Mutating a nanobody against a DUF3088 family protein

The target is a DUF3088 family protein from Bacteroidota, possibly a single domain of it. Its site spans helices, strands and loops, and mixes charged, polar and hydrophobic side chains. All structures and outcomes here are model predictions, plausible but untested by experiment.

Target sequence: MALKATIHKDRLFLLNPNFKDERLGAESQFYFCPFNAMLEGVLHYYPELKDKLDITYVDFPRPRKPIIHFLGEENQGTPVLVLPSGQEHSTQLPVQQYRENRFIHGSEGIAAYLAEKYGIALIHP

The starting binder is a 126-residue nanobody: QVQLVESGGGLVQAGGSLRLSCAASGRLFSSYDFGWFRQAQGKEREFVATITGGVGETYYTNSVKGRFTISRDDATNTVYLQMNSLKPEDTAIYYCAAGESDAGDSYEKASNYDYWGQGTQVTVSS

Modelled complex:
């Protein structure tokens, strides 16, 4: 049997902007997610991160199959970062686990991880 | 960074009411989903209710539907859980939680909430 997939780079899943949310009405306006937008801003400030991360964009509706592949159906929320196999991290980071995969959900936790690992600036309190 | 502080717990007789409050601090209050979870002694933490960011849709576990109401006040950054017709089985520590609003249909999963309060005790006597 082939070995389980090994993740070699941090995998960052982001939400495409300009989505509709049917819960706001079928004729609702287009939106963007402020938390995903914050990480887009981080990538803009620190473009060297784009060579260090495996970045995948998903659309608003479920199922978000690229995320499900790593994290299962109950962990589809964005932004989310899947850590490389064996990655060390401080115990204060909000790292969660689904089977073999460790991940961080949420813009602030991800930004903290990127600061710890890649040395970018911290989110201003 | 979101800080959450619960209040309003206490001792109440069965059939009574309590209103829990969760004071939230931080940016973008209206963009977070807020949930209430509870943990009875010796049991796993369970989902109680959530109110989403944006439109403010509400979801409840079946055992509290019709008795509990979650609400939010974006002007005061406060989330409430109005608990009516309380039963002894509602006895638990109640936790307020906040998650970035994109959790979708996984709102009952604690792992989708990034920030948690310390909890407030609710005790319902028979």
């Amino acid at each position: 049997m082939a070995l389980k997939a090994t993740i070699h780079k941090d995998r960052l899943f982001l939400l495409n902007p300009n989505f509709k949310d049917e819960r706001l009405g079928a004729e609702s306006q287009f939106y963007f997610c402020p938390f995903n937008a914050m990480l887009e801003g981080v990538l803009h400030y620190y473009p060297e991160l784009k060579d260090k991360l495996d970045i995948t964009y998903v659309d608003f509706p479920r199922p978000r199959k690229p995320i499900i592949h790593f994290l299962g159906e109950e962990n589809q929320g964005t932004p989310v970062l899947v850590l490389p196999s064996g990655q060390e991290h401080s115990t204060q980071l909000p790292v969660q686990q689904y089977r073999e995969n460790r991940f961080i959900h949420g813009s602030e936790g991800i930004a903290a991880y990127l600061a710890e690992k890649y040395g970018i600036a911290l989110i201003h309190p | 960074q979101v800080q959450l502080v619960e209040s309003g717990g206490g001792l109440v007789q069965a059939g009574g009411s309590l209103r829990l409050s969760c004071a939230a601090s931080g940016r973008l209050f209206s963009s977070y989903d807020f949930g209430w979870f509870r943990q009875a002694q010796g049991k796993e933490r369970e989902f109680v209710a959530t109110i989403t960011g944006g439109v403010g849709e509400t979801y409840y576990t079946n055992s509290v539907k019709g008795r509990f109401t979650i609400s939010r006040d974006d002007a005061t950054n406060t989330v409430y859980l109005q608990m009516n017709s309380l039963k002894p089985e509602d006895t638990a520590i109640y936790y307020c939680a906040a998650g970035e609003s994109d959790a979708g249909d996984s709102y009952e999963k604690a792992s989708n909430y990034d920030y948690w309060g310390q909890g407030t005790q609710v005790t319902v006597s028979s």

Numbering runs sequentially along each chain, with no antibody scheme. The binder's CDR1 loop lies against target P34 and F35, its CDR2 against R23 and L24, and its long CDR3 reaches R62, R64, E74 to T78, Q96 and H105 to E108. This design is the first running best, and each variant is built on and compared with the running best of the moment.

The first variant has S to A at position 31 (CDR1), E to D at 57 (CDR2), and D to L at 102 and D to Q at 114 (CDR3). Once it is adopted, the binder is predicted to bind more loosely. Binder D102 forms salt bridges with target R62 and R64 and hydrogen bonds to T78, all of which leucine gives up. The shorter D57 also loses the salt bridge to target R23, while A31 and Q114 keep their partners. The start remains the running best.

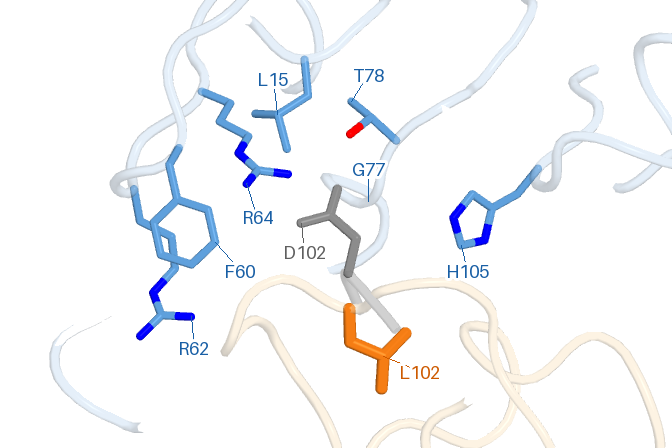
D to L at position 102 near target R62, R64 and T78, with the old side chain gray, the new one orange and target residues blue. These views use one predicted model apiece and draw its polar contacts as dashes; the text goes by what most predictions agree on, which may be fewer bonds.

The next variant has only S to A at position 31 and D to L at position 102. It is expected to lose affinity and is dropped. A31 still rests on target F35, but L102 finds no lasting partner. A hydrocarbon cannot pair with arginines or accept hydrogen bonds, which makes leucine the likely cause.

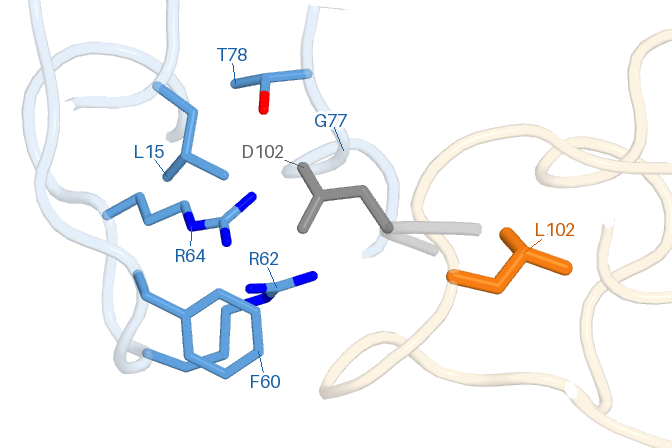
D to L at position 102 beside target F60, R62, R64 and T78.

Now S to A at position 31 comes with V to A at 55 (CDR2) and A to G at 103 (CDR3). There is reason to expect that these make binding stronger. A31 stays on target F35, position 55 moves from target L24 to R23, and G103 only grazes the surface. Binder D102 adds a backbone hydrogen bond to target R64, though binder D105 loses its salt bridge to R62. Smaller side chains may let the loops settle closer, but no one mutation can be credited. This becomes the running best.

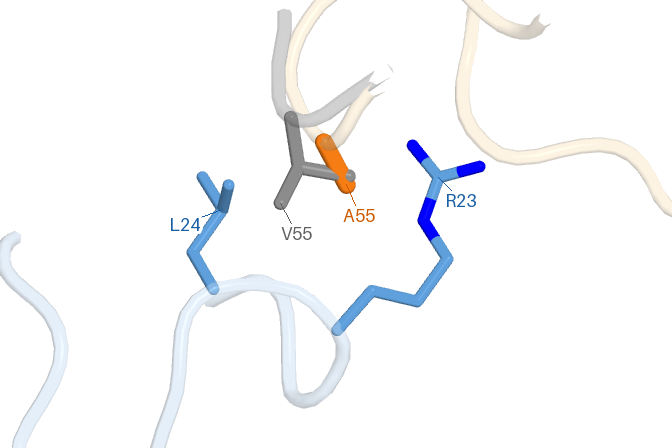
V to A at position 55 beside target R23 and L24.

The next mutations are L to N at position 28 (CDR1), and D to N at 102 and S to R at 106 (CDR3). Bearing them, the binder is predicted to bind much less strongly. N102 still hydrogen bonds to target R64 and T78 but, being neutral, forms no salt bridge, so shape alone seems insufficient here. N28 also loses leucine's contact with target P34. R106 settles against target E73 and E74, evidently without compensating. The variant is dropped.

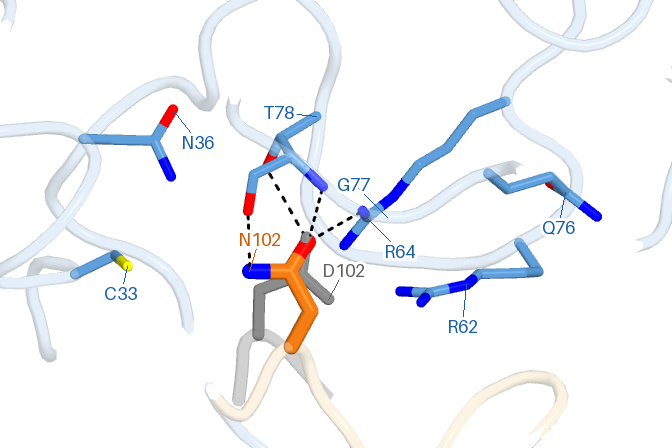
D to N at position 102 among target R62, R64, G77 and T78.

Y to M at position 32 (CDR1) is combined with G to Q at 104, D to K at 114 and Y to K at 115 (CDR3). Once this variant is adopted, the binder is predicted to bind about as before. M32 takes over the packing on target F35, and Q104 stays marginal. K114 hydrogen bonds to target Q96 instead of H105, and K115 replaces a hydrogen bond to target E108 with a salt bridge. These look like even trades, and the running best is unchanged.

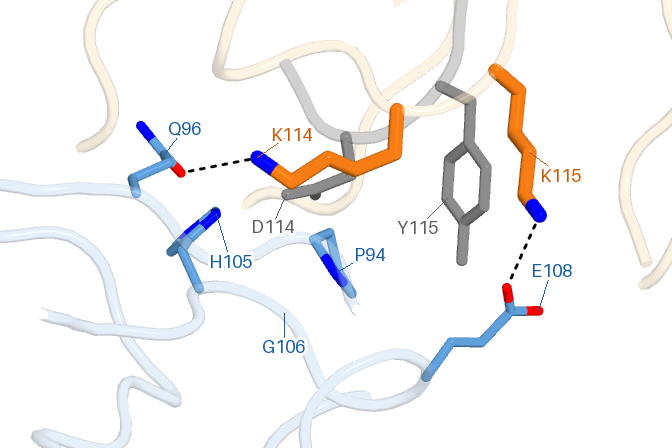
D to K at position 114 and Y to K at 115 near target Q96, H105 and E108.

The following variant has Y to F at position 32 and E to D at 100 (CDR3). It is expected to lose a great deal of affinity. Binder E100 lies along target F35 and G106 and hydrogen bonds to the backbone and side chain of S107. The shorter D100 keeps such bonds, but the pose shifts and its carboxylate sits near target E108, where like charges probably repel. Binder L28 also leaves target P34, while F32 stays on F35. Neither mutation is kept.

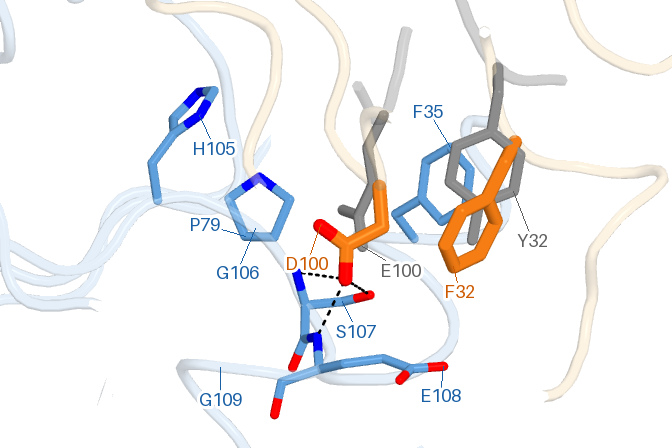
E to D at position 100 and Y to F at 32 near target F35, S107 and E108.

Next come A to W at position 31, E to Y at 100, S to T at 106 and Y to H at 115. There is reason to expect that they make binding far weaker. The model cannot place the binder reliably, so no new contacts can be read. Positions 31 and 100 both adjoin target F35, and large rings there may crowd it while removing glutamate's bonds to target S107. The variant is discarded.

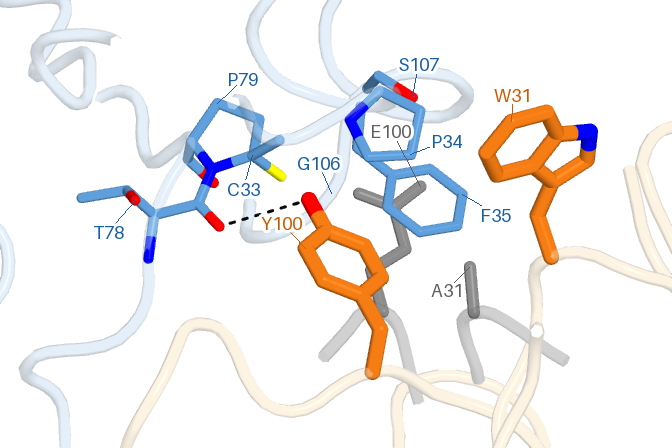
E to Y at position 100 and A to W at 31, with target P34, F35 and S107.

Another variant has S to N at position 106 and D to Q at 114. Bearing these substitutions, the binder is predicted to bind more strongly. N106 lies against target E74, which serine only brushed. Where aspartate simply hydrogen bonded to target H105, Q114 also bonds to its backbone and packs against H105 and G106. Longer neutral amides plausibly suit these spots near acidic target residues, though their shares cannot be separated. This is the new running best.

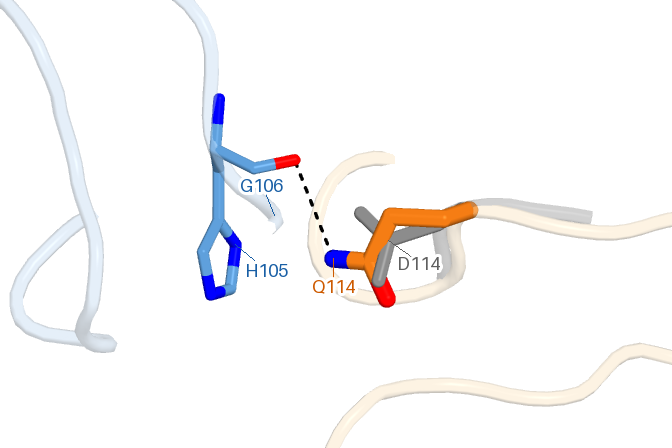
D to Q at position 114 beside target H105 and G106.

L to Y at position 28 is then tried with G to P at 103 and G to N at 104. Once they are adopted, the binder is predicted to bind far more loosely. P103 packs on target R23 and F60, and N104 hydrogen bonds to F60 and R62, where the glycines made little contact. However, binder D102 loses its salt bridge to target R62 and its backbone bond to R64, and Y28 leaves target P34. The new contacts may come at the expense of better ones. The running best stands.

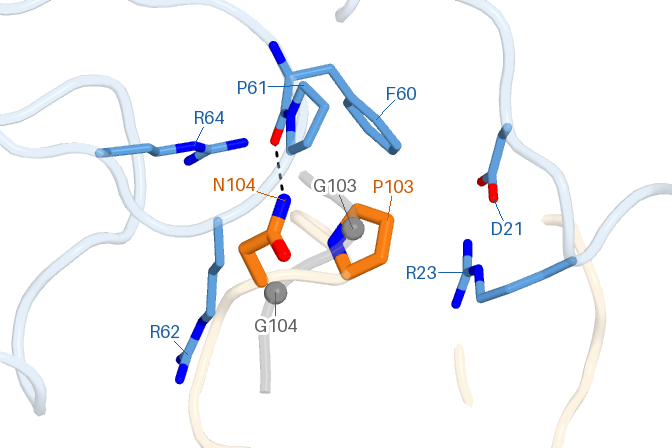
G to N at position 104 and G to P at 103 near target R23, F60, R62 and R64.

The next variant has D to G at position 102 and Y to W at 107 (CDR3). It is expected to lose much affinity and is dropped. Neither aromatic at 107 has a steady partner on the target. Glycine removes the carboxylate that links target R62, R64 and T78, which is the likelier explanation.

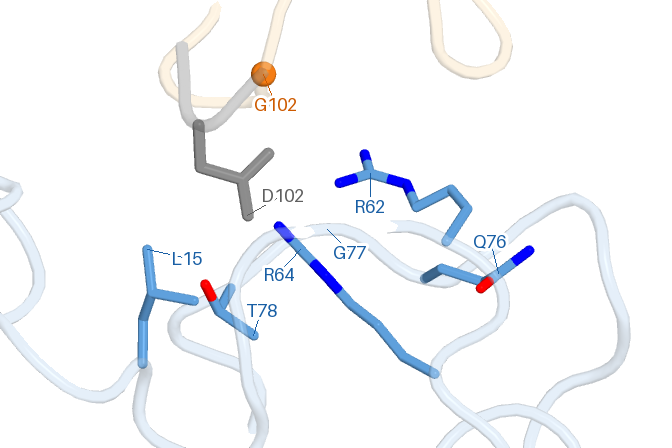
D to G at position 102 near target R62, R64 and T78.

K to H at position 109 comes with N to T at 112, both in CDR3. There is reason to expect that binding is neither stronger nor weaker. H109 still touches target E74 but lacks lysine's salt bridge, and T112, like asparagine, only skims target H105. That salt bridge apparently adds little, perhaps because it is exposed to water. The running best is retained.

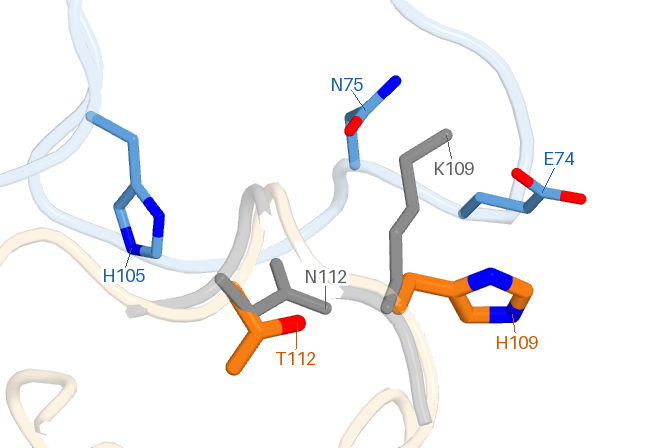
K to H at position 109 and N to T at 112 near target E74, N75 and H105.

The mutations are now D to E at position 102 and N to S at 112. Bearing them, the binder is predicted to bind less strongly. E102 keeps the salt bridges to target R62 and R64 and the hydrogen bonds to T78, but it packs on F60 instead of G77 and loses the backbone bond to R64. Binder Q114 stops packing on target H105, and S112 remains marginal. The charge seems suitable and the extra length less so. The variant is not kept.

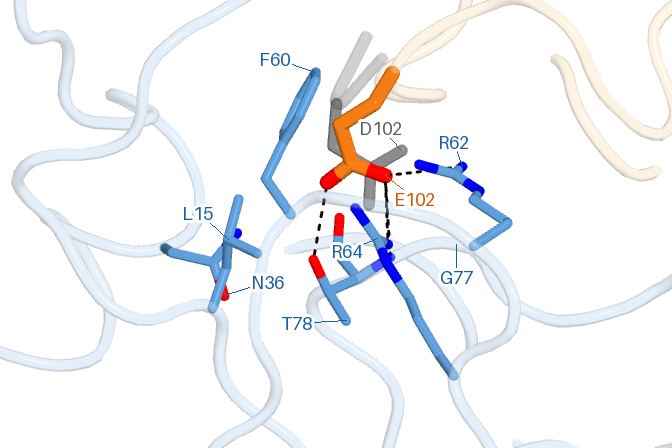
D to E at position 102 among target F60, R62, R64 and T78.

A further variant changes CDR3 by E to F at position 100, S to L at 101, D to K at 105 and Y to Q at 107. Once it is adopted, the binder is predicted to bind much more loosely. No trustworthy pose emerges, so any cause is conjecture. Phenylalanine cannot make glutamate's hydrogen bonds to target S107, and lysine puts a positive charge where binder D105 has by now regained its pairing with target R62. The variant is discarded.

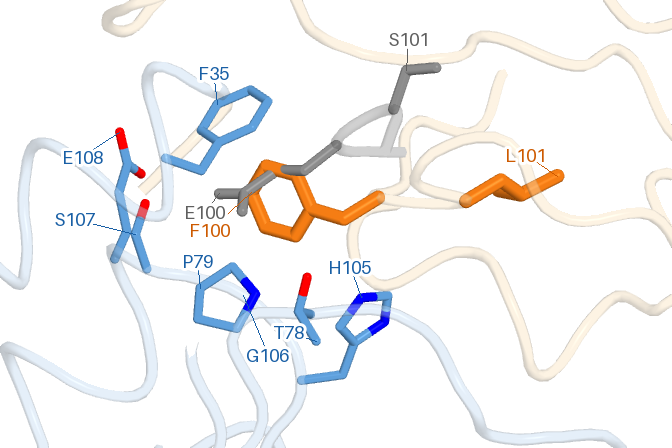
E to F at position 100 and S to L at 101, with target F35, G106 and S107.

S to R at position 30 (CDR1) accompanies D to L at 102, G to A at 103 and N to S at 106. This variant is expected to lose affinity heavily and is dropped. Position 30 stays off the target, and A103 makes only glancing contact. Leucine again forfeits the bonds to target R62, R64 and T78, probably the main cost, and S106 lets go of target E74.

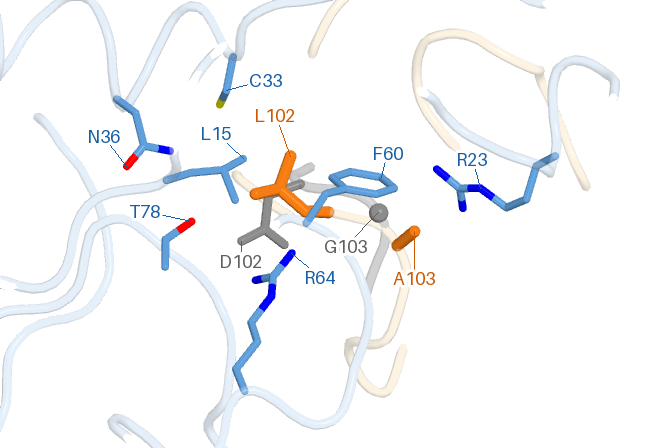
D to L at position 102 and G to A at 103 near target R23, F60, R64 and T78.

The next set, all in CDR3, is G to L at position 99, G to A at 103, G to S at 104 and S to E at 111. There is reason to expect that it makes binding stronger. The loop moves away from target R23 at 103, and the backbone of A103 hydrogen bonds to target T78 and H105. Binder D102 swaps its backbone bond to target R64 for one to T78. E111 packs on target Q96 in place of a backbone bond, and binder N112 now engages Q96 and H105. L99 and S104 touch only lightly, while binder N106 and Q114 loosen their contacts. Replacing glycines may steady this arrangement, but the gain belongs to the whole set, which becomes the running best.

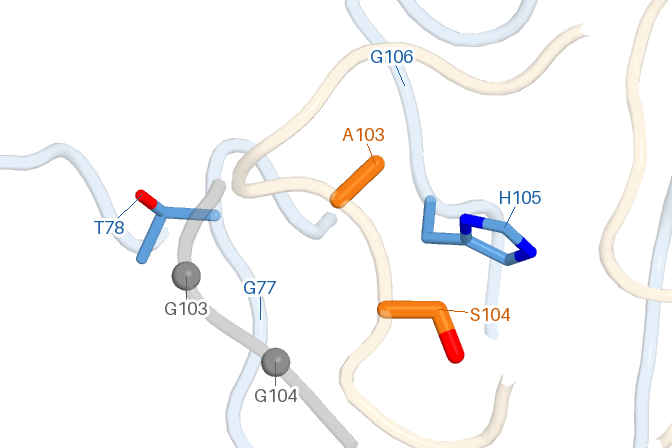
G to A at position 103 and G to S at 104 near target T78 and H105, with the old binder laid onto the new pose.

Then come L to V at position 28, E to Y at 57, A to H at 103 and D to E at 105. Bearing these, the binder is predicted to bind far less strongly. H103 loses alanine's backbone bonds to target T78 and H105, perhaps because the ring does not fit. Y57 still touches target R23 but without a salt bridge, E105 no longer pairs with target R62, and V28 loses target P34. Any of these could contribute, and none is kept.

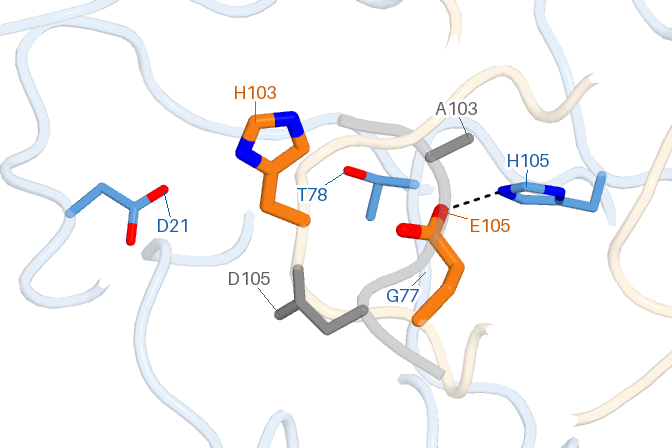
A to H at position 103 and D to E at 105 near target G77, T78 and H105, with the old binder laid onto the new pose.

D to W at position 102 is tried with E to T at 111 and Q to Y at 114. The variant is expected to lose a large amount of affinity. W102 retains only the backbone pairing with target T78, giving up the salt bridges to R62 and R64. T111 draws back from target Q96, and the new packing of Y114 on target P94, E108 and G109 apparently cannot make up the difference. The variant is dropped.

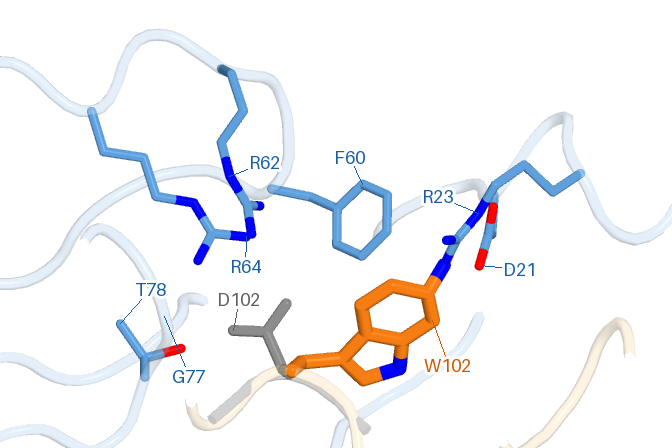
D to W at position 102 among target F60, R62, R64 and T78.

The overall best is therefore the variant that introduced L99, A103, S104 and E111. It also carries A31, A55, N106 and Q114, with position 103 back at its starting alanine. Its interface is modelled with confidence, and it is predicted to bind far more strongly than the start.

Final sequence: QVQLVESGGGLVQAGGSLRLSCAASGRLFSAYDFGWFRQAQGKEREFVATITGGAGETYYTNSVKGRFTISRDDATNTVYLQMNSLKPEDTAIYYCAALESDASDNYEKAENYQYWGQGTQVTVSS

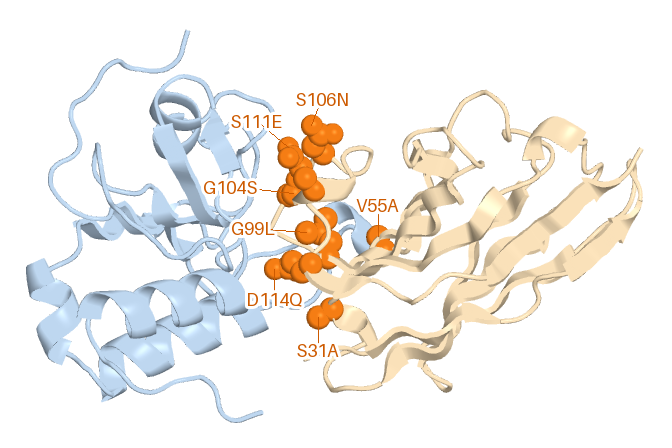
The whole final complex, with the target pale blue, the binder pale orange and side chains that differ from the start as orange spheres.

Above all, the predictions favor a pair of acidic residues in the binder's CDR3. Position 102 wants aspartate, short and charged, to join target R62, R64 and T78. Position 100 wants glutamate, which lies on target F35 and bonds to S107. Every variant replacing either fares worse, even with the other acid, although each also carries other mutations.

Around this pair, the predictions favor a small residue at binder 103 that lets the backbone approach target T78 and H105, and acids at binder 57 and 105 facing target R23 and R62. In CDR1 they favor leucine at 28 against target P34, with a small residue at 31 and a hydrophobic one at 32 against F35. Polar side chains suit binder 111 to 115, near target Q96, H105 and E108, and substitutions at 109, 112, 114 and 115 can be tolerated. The changes to avoid are losing the charge or altering the length at 100 or 102, putting a ring at 103, and gaining peripheral contacts at the expense of the central polar ones.